The target was the mannitol-specific phosphotransferase enzyme IIA component from a Clostridiaceae bacterium.

Target sequence: MKPVLSAENVRLNQSFTNKQDAIIASGTVLVENGYVNPEYIQKMLEREEIVSTYIGNGIAIPHSTEGGTSEIIESGVSVLIVPDGVPFGDESAKVLFGIAGKDGSHLDILSAIAIFCSEQENVDRLLEVTEPQQAVDMISEYLE

Starting minibinder sequence: QESAEELERELLELAREFNGETGRYLRRVIRFFADFEPDSPAYLRFLRVLKARFRRAIERRAR

In silico complex, binder last:
């Protein structure tokens, strides 16, 4: 069974000119690592257009509409570090956490992410990592 | 044991102890997590963990 978050799910130094491309890239990590079917990406794009998944402090959490749950193979989280930011409306997202949630198994890591990212200093540290495992380790310190 | 509604209310009250950006952040986080499993035991655990961590952050500021 794959871990919900691992270094394989992290992409450093990403760049995008629009949120659609960023969301597609975020979901593509989930597809490539076996967490979701490719159809999940369209559900992520649809979800963003209902109410943006940008939550503040440079963080977006792209995830599916309710109808996308059937496309989830296993719970997983992707992490895209986008140092220059990508527009989410008037805001700029510098980290995208792509979320596939099944049976609540993602909630502990999502809790850790939400608490970690609530302080801008932590987000700034995350932007400075040079190896994917560093991002995983920082977030994992917030697990219980 | 507290209900999800009670925990959400308490968490939003804790958010007022921070600047406006933190309060907005917490409100958005609660809304998005509620989209996943609004009345599940896992959601209740998440709210309790979040409340405890923000309470600790307030205590650290008070020192």
């Amino acid at each position: 069974m794959k871990p919900v978050l691992s270094a394989e799910n992290v992409r450093l130094n990403q760049s995008f000119t629009n949120k659609q491309d960023a969301i597609i890239a975020s979901g593509t990590v989930l597809v490539e690592n076996g967490y979701v079917n490719p159809e999940y990406i369209q559900k992520m794009l649809e979800r963003e257009e209902i109410v943006s998944t940008y939550i503040g402090n440079g963080i977006a959490i792209p995830h599916s509409t309710e109808g996308g749950t059937s496309e989830i193979i296993e719970s997983g989280v992707s992490v895209l570090i986008v140092p220059d930011g990508v527009p989410f409306g008037d805001e700029s997202a510098k980290v995208l956490f792509g979320i596939a949630g099944k049976d609540g198994s993602h909630l502990d890591i999502l809790s850790a992410i939400a608490i970690f990212c609530s302080e801008q200093e932590n987000v700034d540290r995350l932007l400075e990592v040079t190896e994917p495992q560093q991002a995983v380790d920082m977030i994992s310190e917030y697990l219980e | 044991q507290e209900s999800a509604e009670e925990l959400e209310r308490e968490l939003l009250e804790l958010a007022r102890e921070f600047n406006g950006e933190t309060g907005r952040y917490l409100r958005r986080v609660i809304r998005f997590f509620a989209d996943f499993e609004p009345d599940s035991p896992a959601y209740l655990r998440f709210l309790r963990v979040l409340k405890a961590r923000f309470r600790r952050a307030i205590e650290r500021r008070a020192r």

All structures and binding outcomes described here came from computational prediction, and none was measured.

The first design, F18→Y + Y25→F + A57→H, was expected to enhance affinity and became the running best. Binder positions 18 and 57, in the first and third helices, had made no steady contact. Both new side chains hydrogen-bonded to the target's E119, and H57 also lay against its I115 and Y142. In the second helix, F25 gave up the tyrosine's hydrogen bond to the backbone of target A114, but kept its packing against I55, G56, A114, C117 and S118 and added N57. The pose also shifted, and no single substitution could be credited.

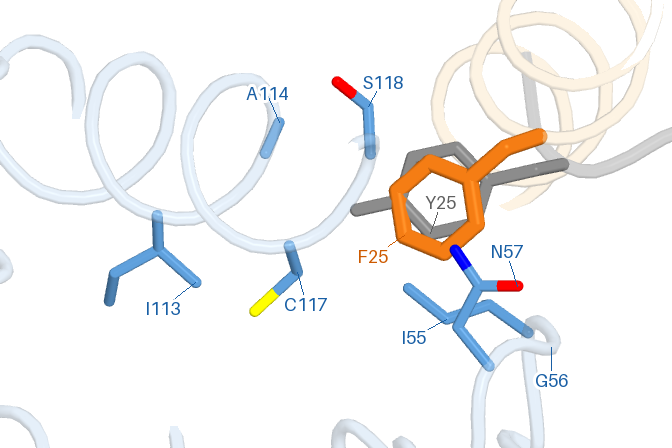
Y25→F, with the old side chain in gray, the new one in orange and target residues, including I55, N57, A114 and S118, in blue. The close-ups each come from a single predicted structure, whose polar contacts are dashed; the text goes by what most predictions agree on, which may be fewer bonds.

F25→V + R56→P was predicted to reduce affinity, and the running best stood. Valine reached only I55 and S118 of the broad target patch that the ring had covered. Proline lost the arginine's hydrogen bond to the backbone of target E144 and, lacking an amide hydrogen, may have strained the third helix. Either change could have been responsible.

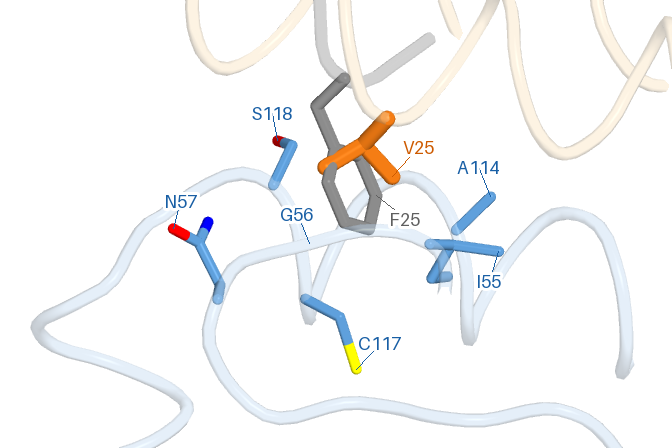
F25→V beside target I55, G56, N57, A114, C117 and S118.

F32→H was predicted to be tolerated, with no gain over the running best. The imidazole occupied the same second-helix site against target S52, T53, I55 and I61 and added a hydrogen bond to the S52 backbone. That bond may merely have repaid the cost of placing a polar ring against two isoleucines.

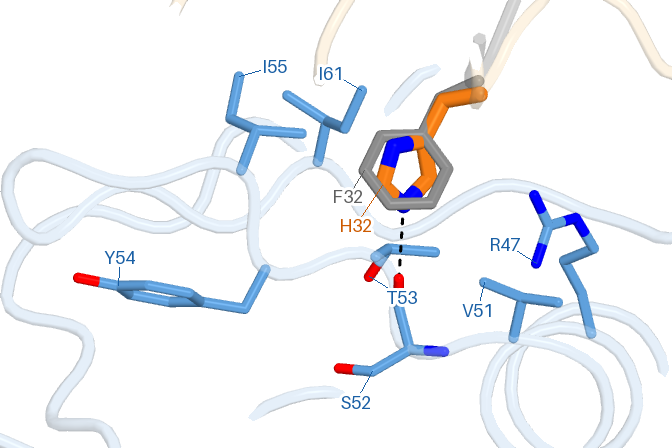
F32→H near target S52, T53, I55 and I61.

R45→L + R53→K left the expected affinity essentially unchanged and was not kept. In the third helix, leucine rested on target L107, which the arginine had only grazed. Lysine at 53 preserved the salt bridge to target D108 and hydrogen bonding to the backbone near the target's C-terminus, but lost the bond to S111. One cation apparently could do much of the other's work.

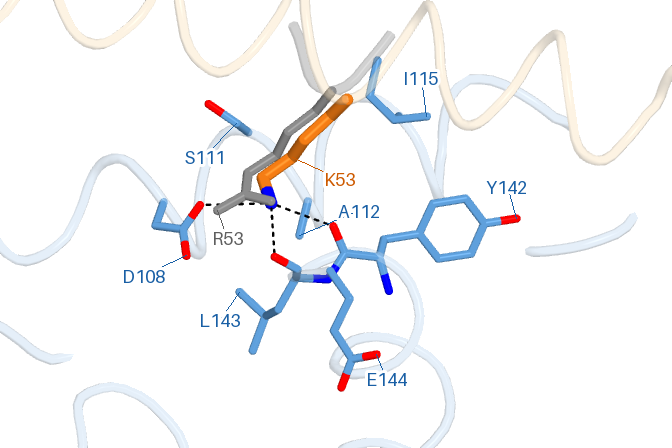
R53→K with target D108, S111, A112, Y142 and L143.

E21→Q + R53→Y was also predicted to be tolerated and was set aside. Glutamine, in the second helix, formed a hydrogen bond to target N57, where glutamate had made little contact. Tyrosine exchanged the arginine's salt bridge and hydrogen bonds for packing against target I115 and Y142, and the pose shifted. The D108 salt bridge thus seemed dispensable, at least alongside these new contacts.

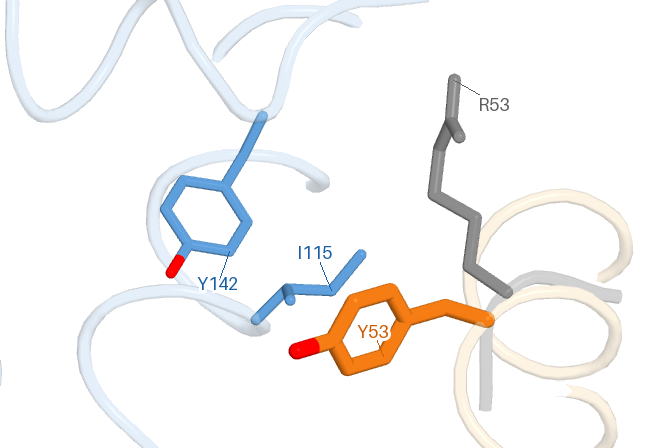
R53→Y beside target I115 and Y142, with the old binder superimposed on the new pose.

The design R45→K + L50→K was predicted to be damaging and was discarded. K45 made no steady contact, while K50, also in the third helix, lay against target S111 and I115 as leucine had. The pose shifted, and the binder's F25, F32 and F46 each lost some packing. A charge beside I115 without an acidic partner was a plausible cause, although its effect was not isolated.

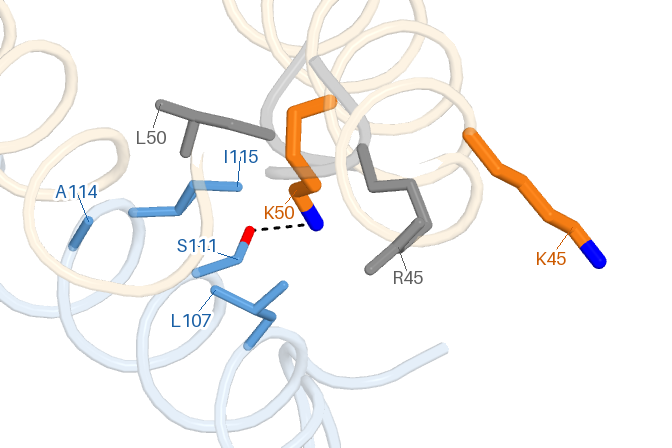
L50→K and R45→K with target L107, S111, A114 and I115.

T22→V was expected to enhance affinity and joined the running best. Threonine, early in the second helix, had only brushed target S118, whereas valine packed against it. The two side chains are similar in shape, so the benefit probably came from replacing a hydroxyl with a methyl group that was easier to bury.

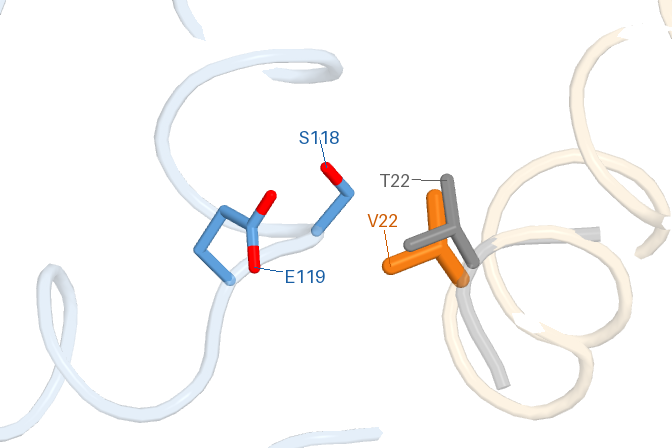
T22→V next to target S118 and E119.

H57→V was predicted to reduce affinity sharply and was not adopted. Valine still touched target Y142, but it lost the histidine's packing against I115 and E119 and its hydrogen bond to E119. Other contacts disappeared too, including the salt bridge from binder R61 to target E121. This position appeared to need both the reach and the polarity of the imidazole.

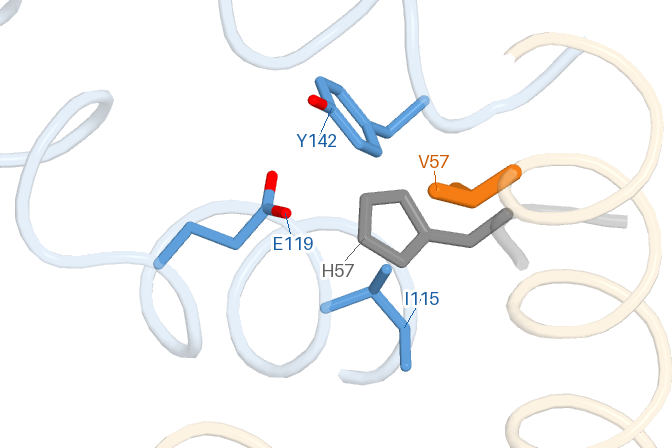
H57→V facing target I115, E119 and Y142.

With R60→K, the predicted affinity held steady, and the running best kept its arginine. Near the end of the third helix, either side chain donated a hydrogen bond to the backbone of target E144, suggesting that a long, flexible donor sufficed.

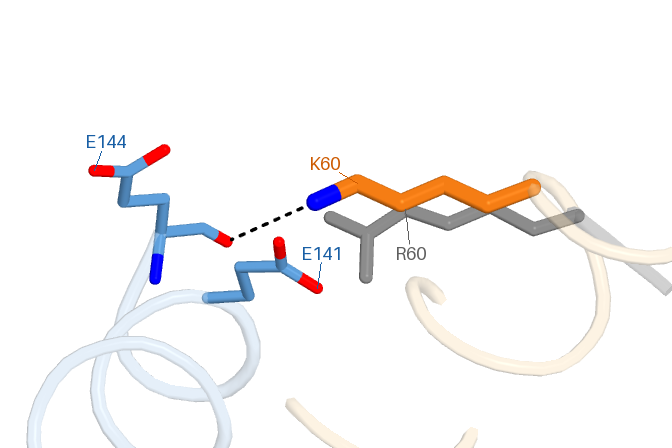
R60→K near target E141 and E144.

F32→V was predicted to be advantageous and was carried forward. In the running best as now modelled, the phenyl ring lay against target I61 and H63. Valine packed on I55 and I61, and its backbone hydrogen-bonded to target R47. Since the histidine ring had brought no gain here, a compact nonpolar side chain may have let the helix settle more closely against the target.

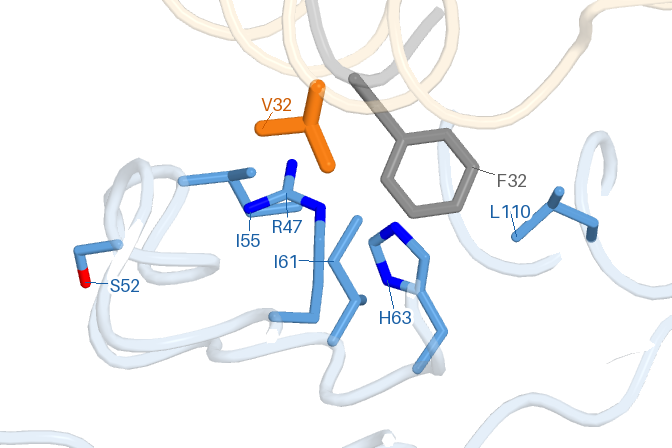
F32→V among target R47, I55, I61 and H63.

V29→T + A42→R had no appreciable effect on expected affinity and was not retained. Threonine, in the second helix, contacted target I55 in place of the valine's A114, and its similar shape probably made the exchange easy. Arginine at 42, in the third helix, only skimmed target G101 and L107, adding little to the alanine's marginal contact.

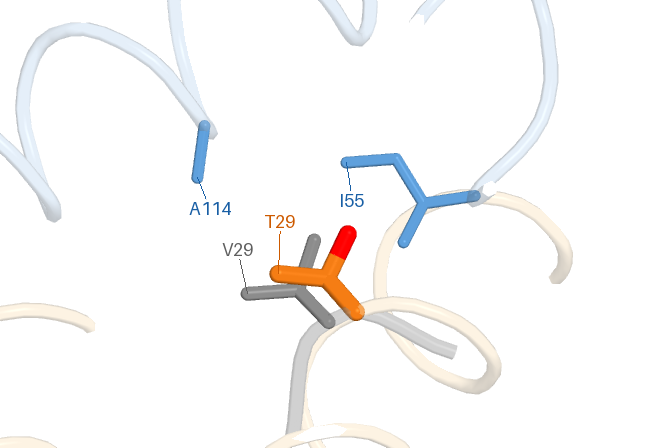
V29→T with target I55 and A114.

L26→S was predicted to be severely damaging, and the leucine stayed. It had projected from the second helix onto target A114 and I115, a nonpolar surface poorly suited to a small hydroxyl side chain. The serine design could not be placed on the target with confidence, so its contacts were unknown. The leucine may have anchored the interface, supported the binder's fold, or both.

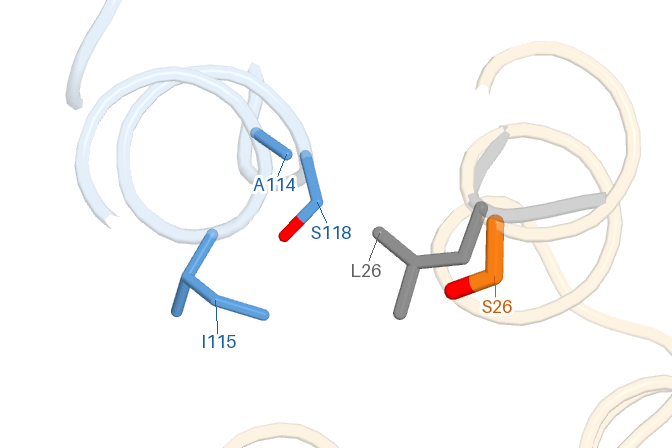
L26→S with target A114, I115 and S118.

V49→L was expected to enhance affinity, giving a new running best. From the third helix, valine had fallen just short of packing on target L107, D108 and S111. The longer leucine reached L107 and D108, probably filling a gap. Binder R45 and R56 also gained hydrogen bonds to the target backbone, and loop residue D35 paired with target R47, although binder L26 lost contact with A114.

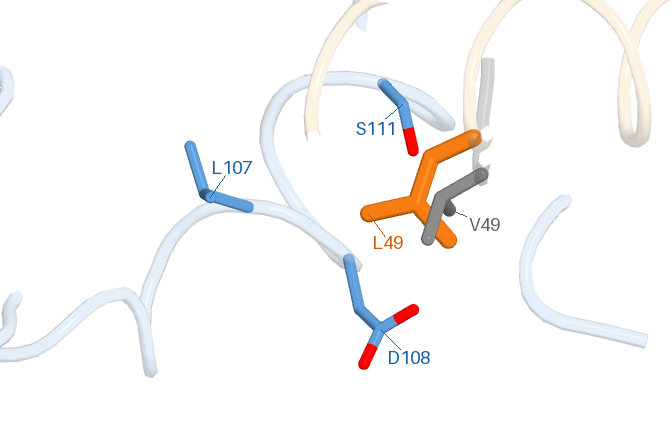
V49→L against target L107, D108 and S111.

R31→A + D35→A was predicted to be tolerated but did not displace the running best. Binder position 31 made no steady contact before or after. Removing the aspartate abolished its salt bridge to target R47, which apparently contributed little, as is common for ion pairs that compete with water at the rim of an interface.

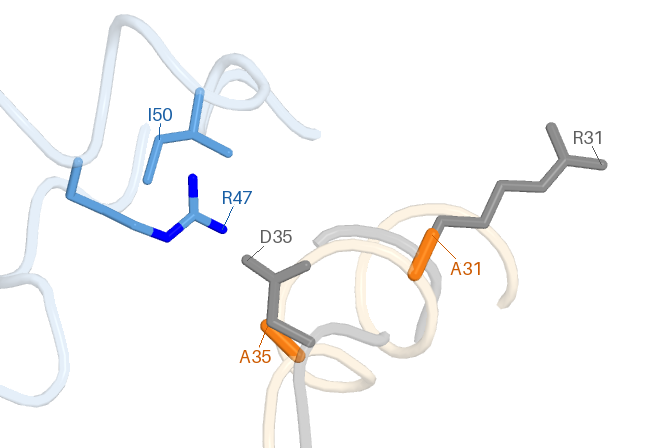
D35→A and R31→A near target R47 and I50.

The expected affinity was likewise unchanged by R45→V + L50→M, which was not kept. Valine retained contact with target L107 but lost the arginine's hydrogen bond to the G104 backbone. Methionine covered target S111 and I115 and extended to A114, which binder F25 no longer touched. Unlike the earlier lysine, it kept position 50 nonpolar, which may explain why it was accommodated.

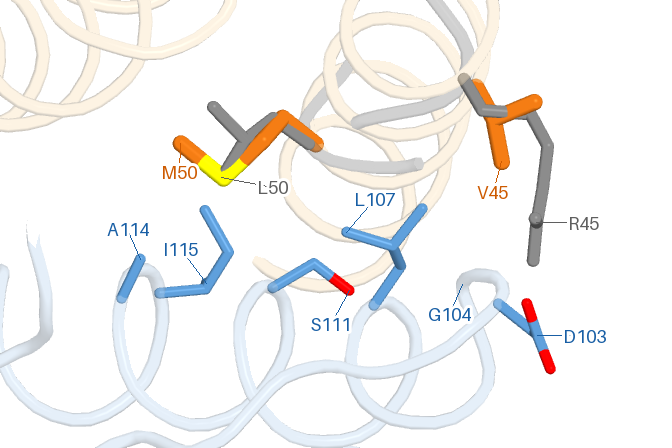
L50→M and R45→V with target G104, L107, S111, A114 and I115.

A42→E + F54→L was predicted to be advantageous, and both third-helix substitutions entered the running best. Glutamate packed against target L107, presumably through its methylene groups, where alanine had hardly reached. Leucine at 54 largely withdrew from target I115, on which the phenyl ring had rested. Binder L26 regained contact with A114, while the salt bridge between binder D35 and target R47 lapsed. Relief of crowding was possible, but the contacts did not show which substitution mattered.

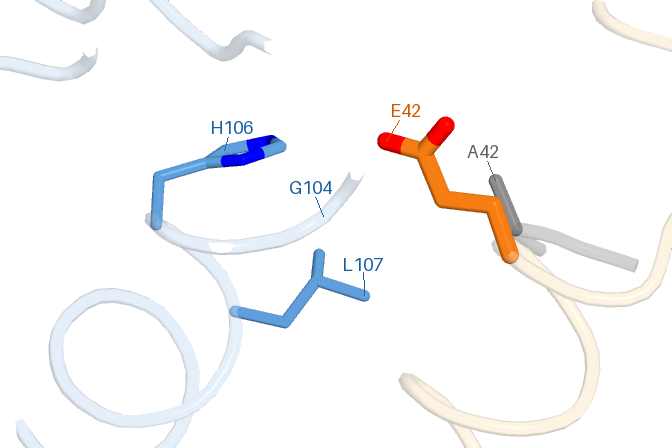
A42→E beside target G104, H106 and L107.

F36→L made no evident difference to predicted affinity and was left out. This residue, in the loop after the second helix, had packed against the target in the starting design, but by now neither side chain made steady contact.

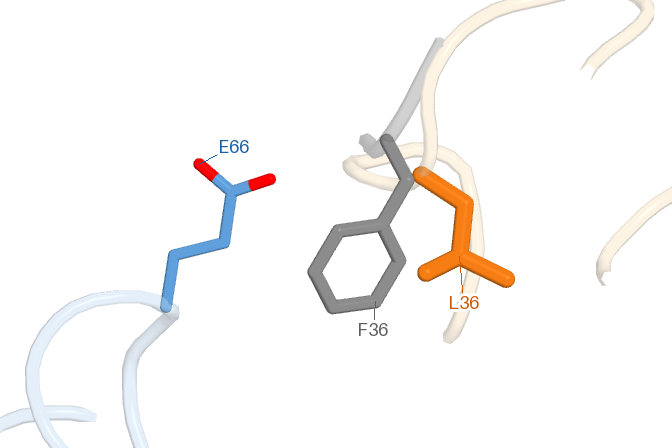
F36→L with target E66.

G23→A + F33→M was predicted to be tolerated, and the running best remained in place. Both sites lay in the second helix, where position 23 had no steady target contact with either residue. Methionine kept the phenylalanine's packing against target I61 and L110 while losing H63, suggesting that nonpolar bulk mattered more than aromaticity.

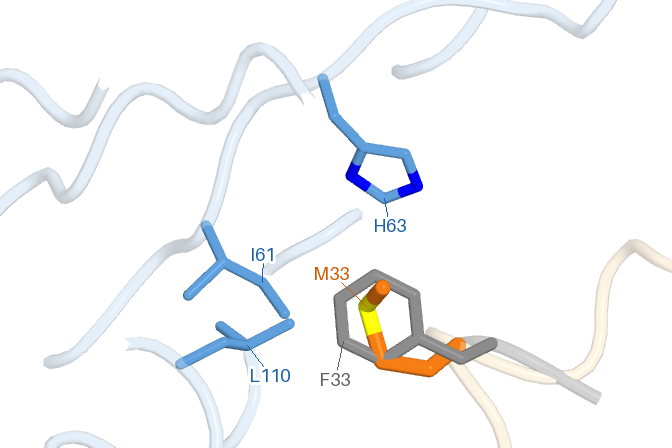
F33→M against target I61, H63 and L110.

D35→A + F36→L + R48→E was expected to leave affinity much as it was and was not adopted. None of these binder positions touched the target steadily before or after. Nearby, binder R45 lost its salt bridge to target D108 and its hydrogen bond to the G104 backbone, perhaps because the new glutamate competed for it, but at no apparent cost.

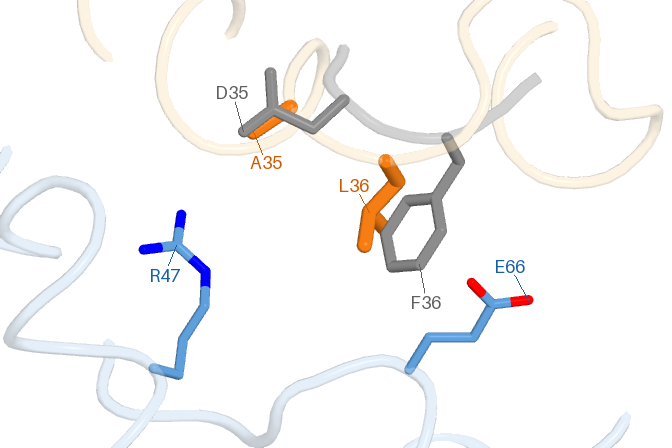
F36→L and D35→A with target R47 and E66.

The best design overall carried F18→Y + T22→V + Y25→F + F32→V + A42→E + V49→L + F54→L + A57→H. It had a confidently modelled interface and was predicted to bind far better than the starting design.

Final sequence: QESAEELERELLELAREYNGEVGRFLRRVIRVFADFEPDSPEYLRFLRLLKARLRRHIERRAR

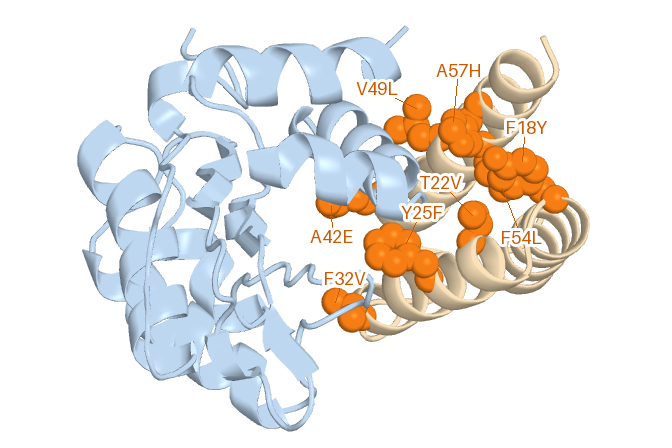
The whole final complex, with the target in pale blue, the binder in pale orange and side chains that differ from the start as orange spheres.

The predictions favored a nonpolar face, built from the binder's second and third helices, covering target I55, I61 and the helical surface from L107 to S118. The clearest preferences were for leucine at binder position 26 against A114 and I115, and for histidine at 57, which combined packing with a hydrogen bond to E119. Fit mattered at individual sites: valine was favored at 22 and 32, and the longer leucine at 49. Phenylalanines at 25 and 46, valine at 29 and sizeable nonpolar residues at 33 and 50 completed the face. Y18, E42 and L54 belonged to favorable combinations, although their separate contributions were unresolved.

Polar contacts around the edge were more forgiving, with positions 35, 45, 53 and 60 accepting alternatives at little predicted cost. The substitutions to avoid were serine at 26 and valine at 57. Less certainly, because each was tested with a second change, the predictions also disfavored shrinking F25, placing proline at 56 and introducing a charge at 50.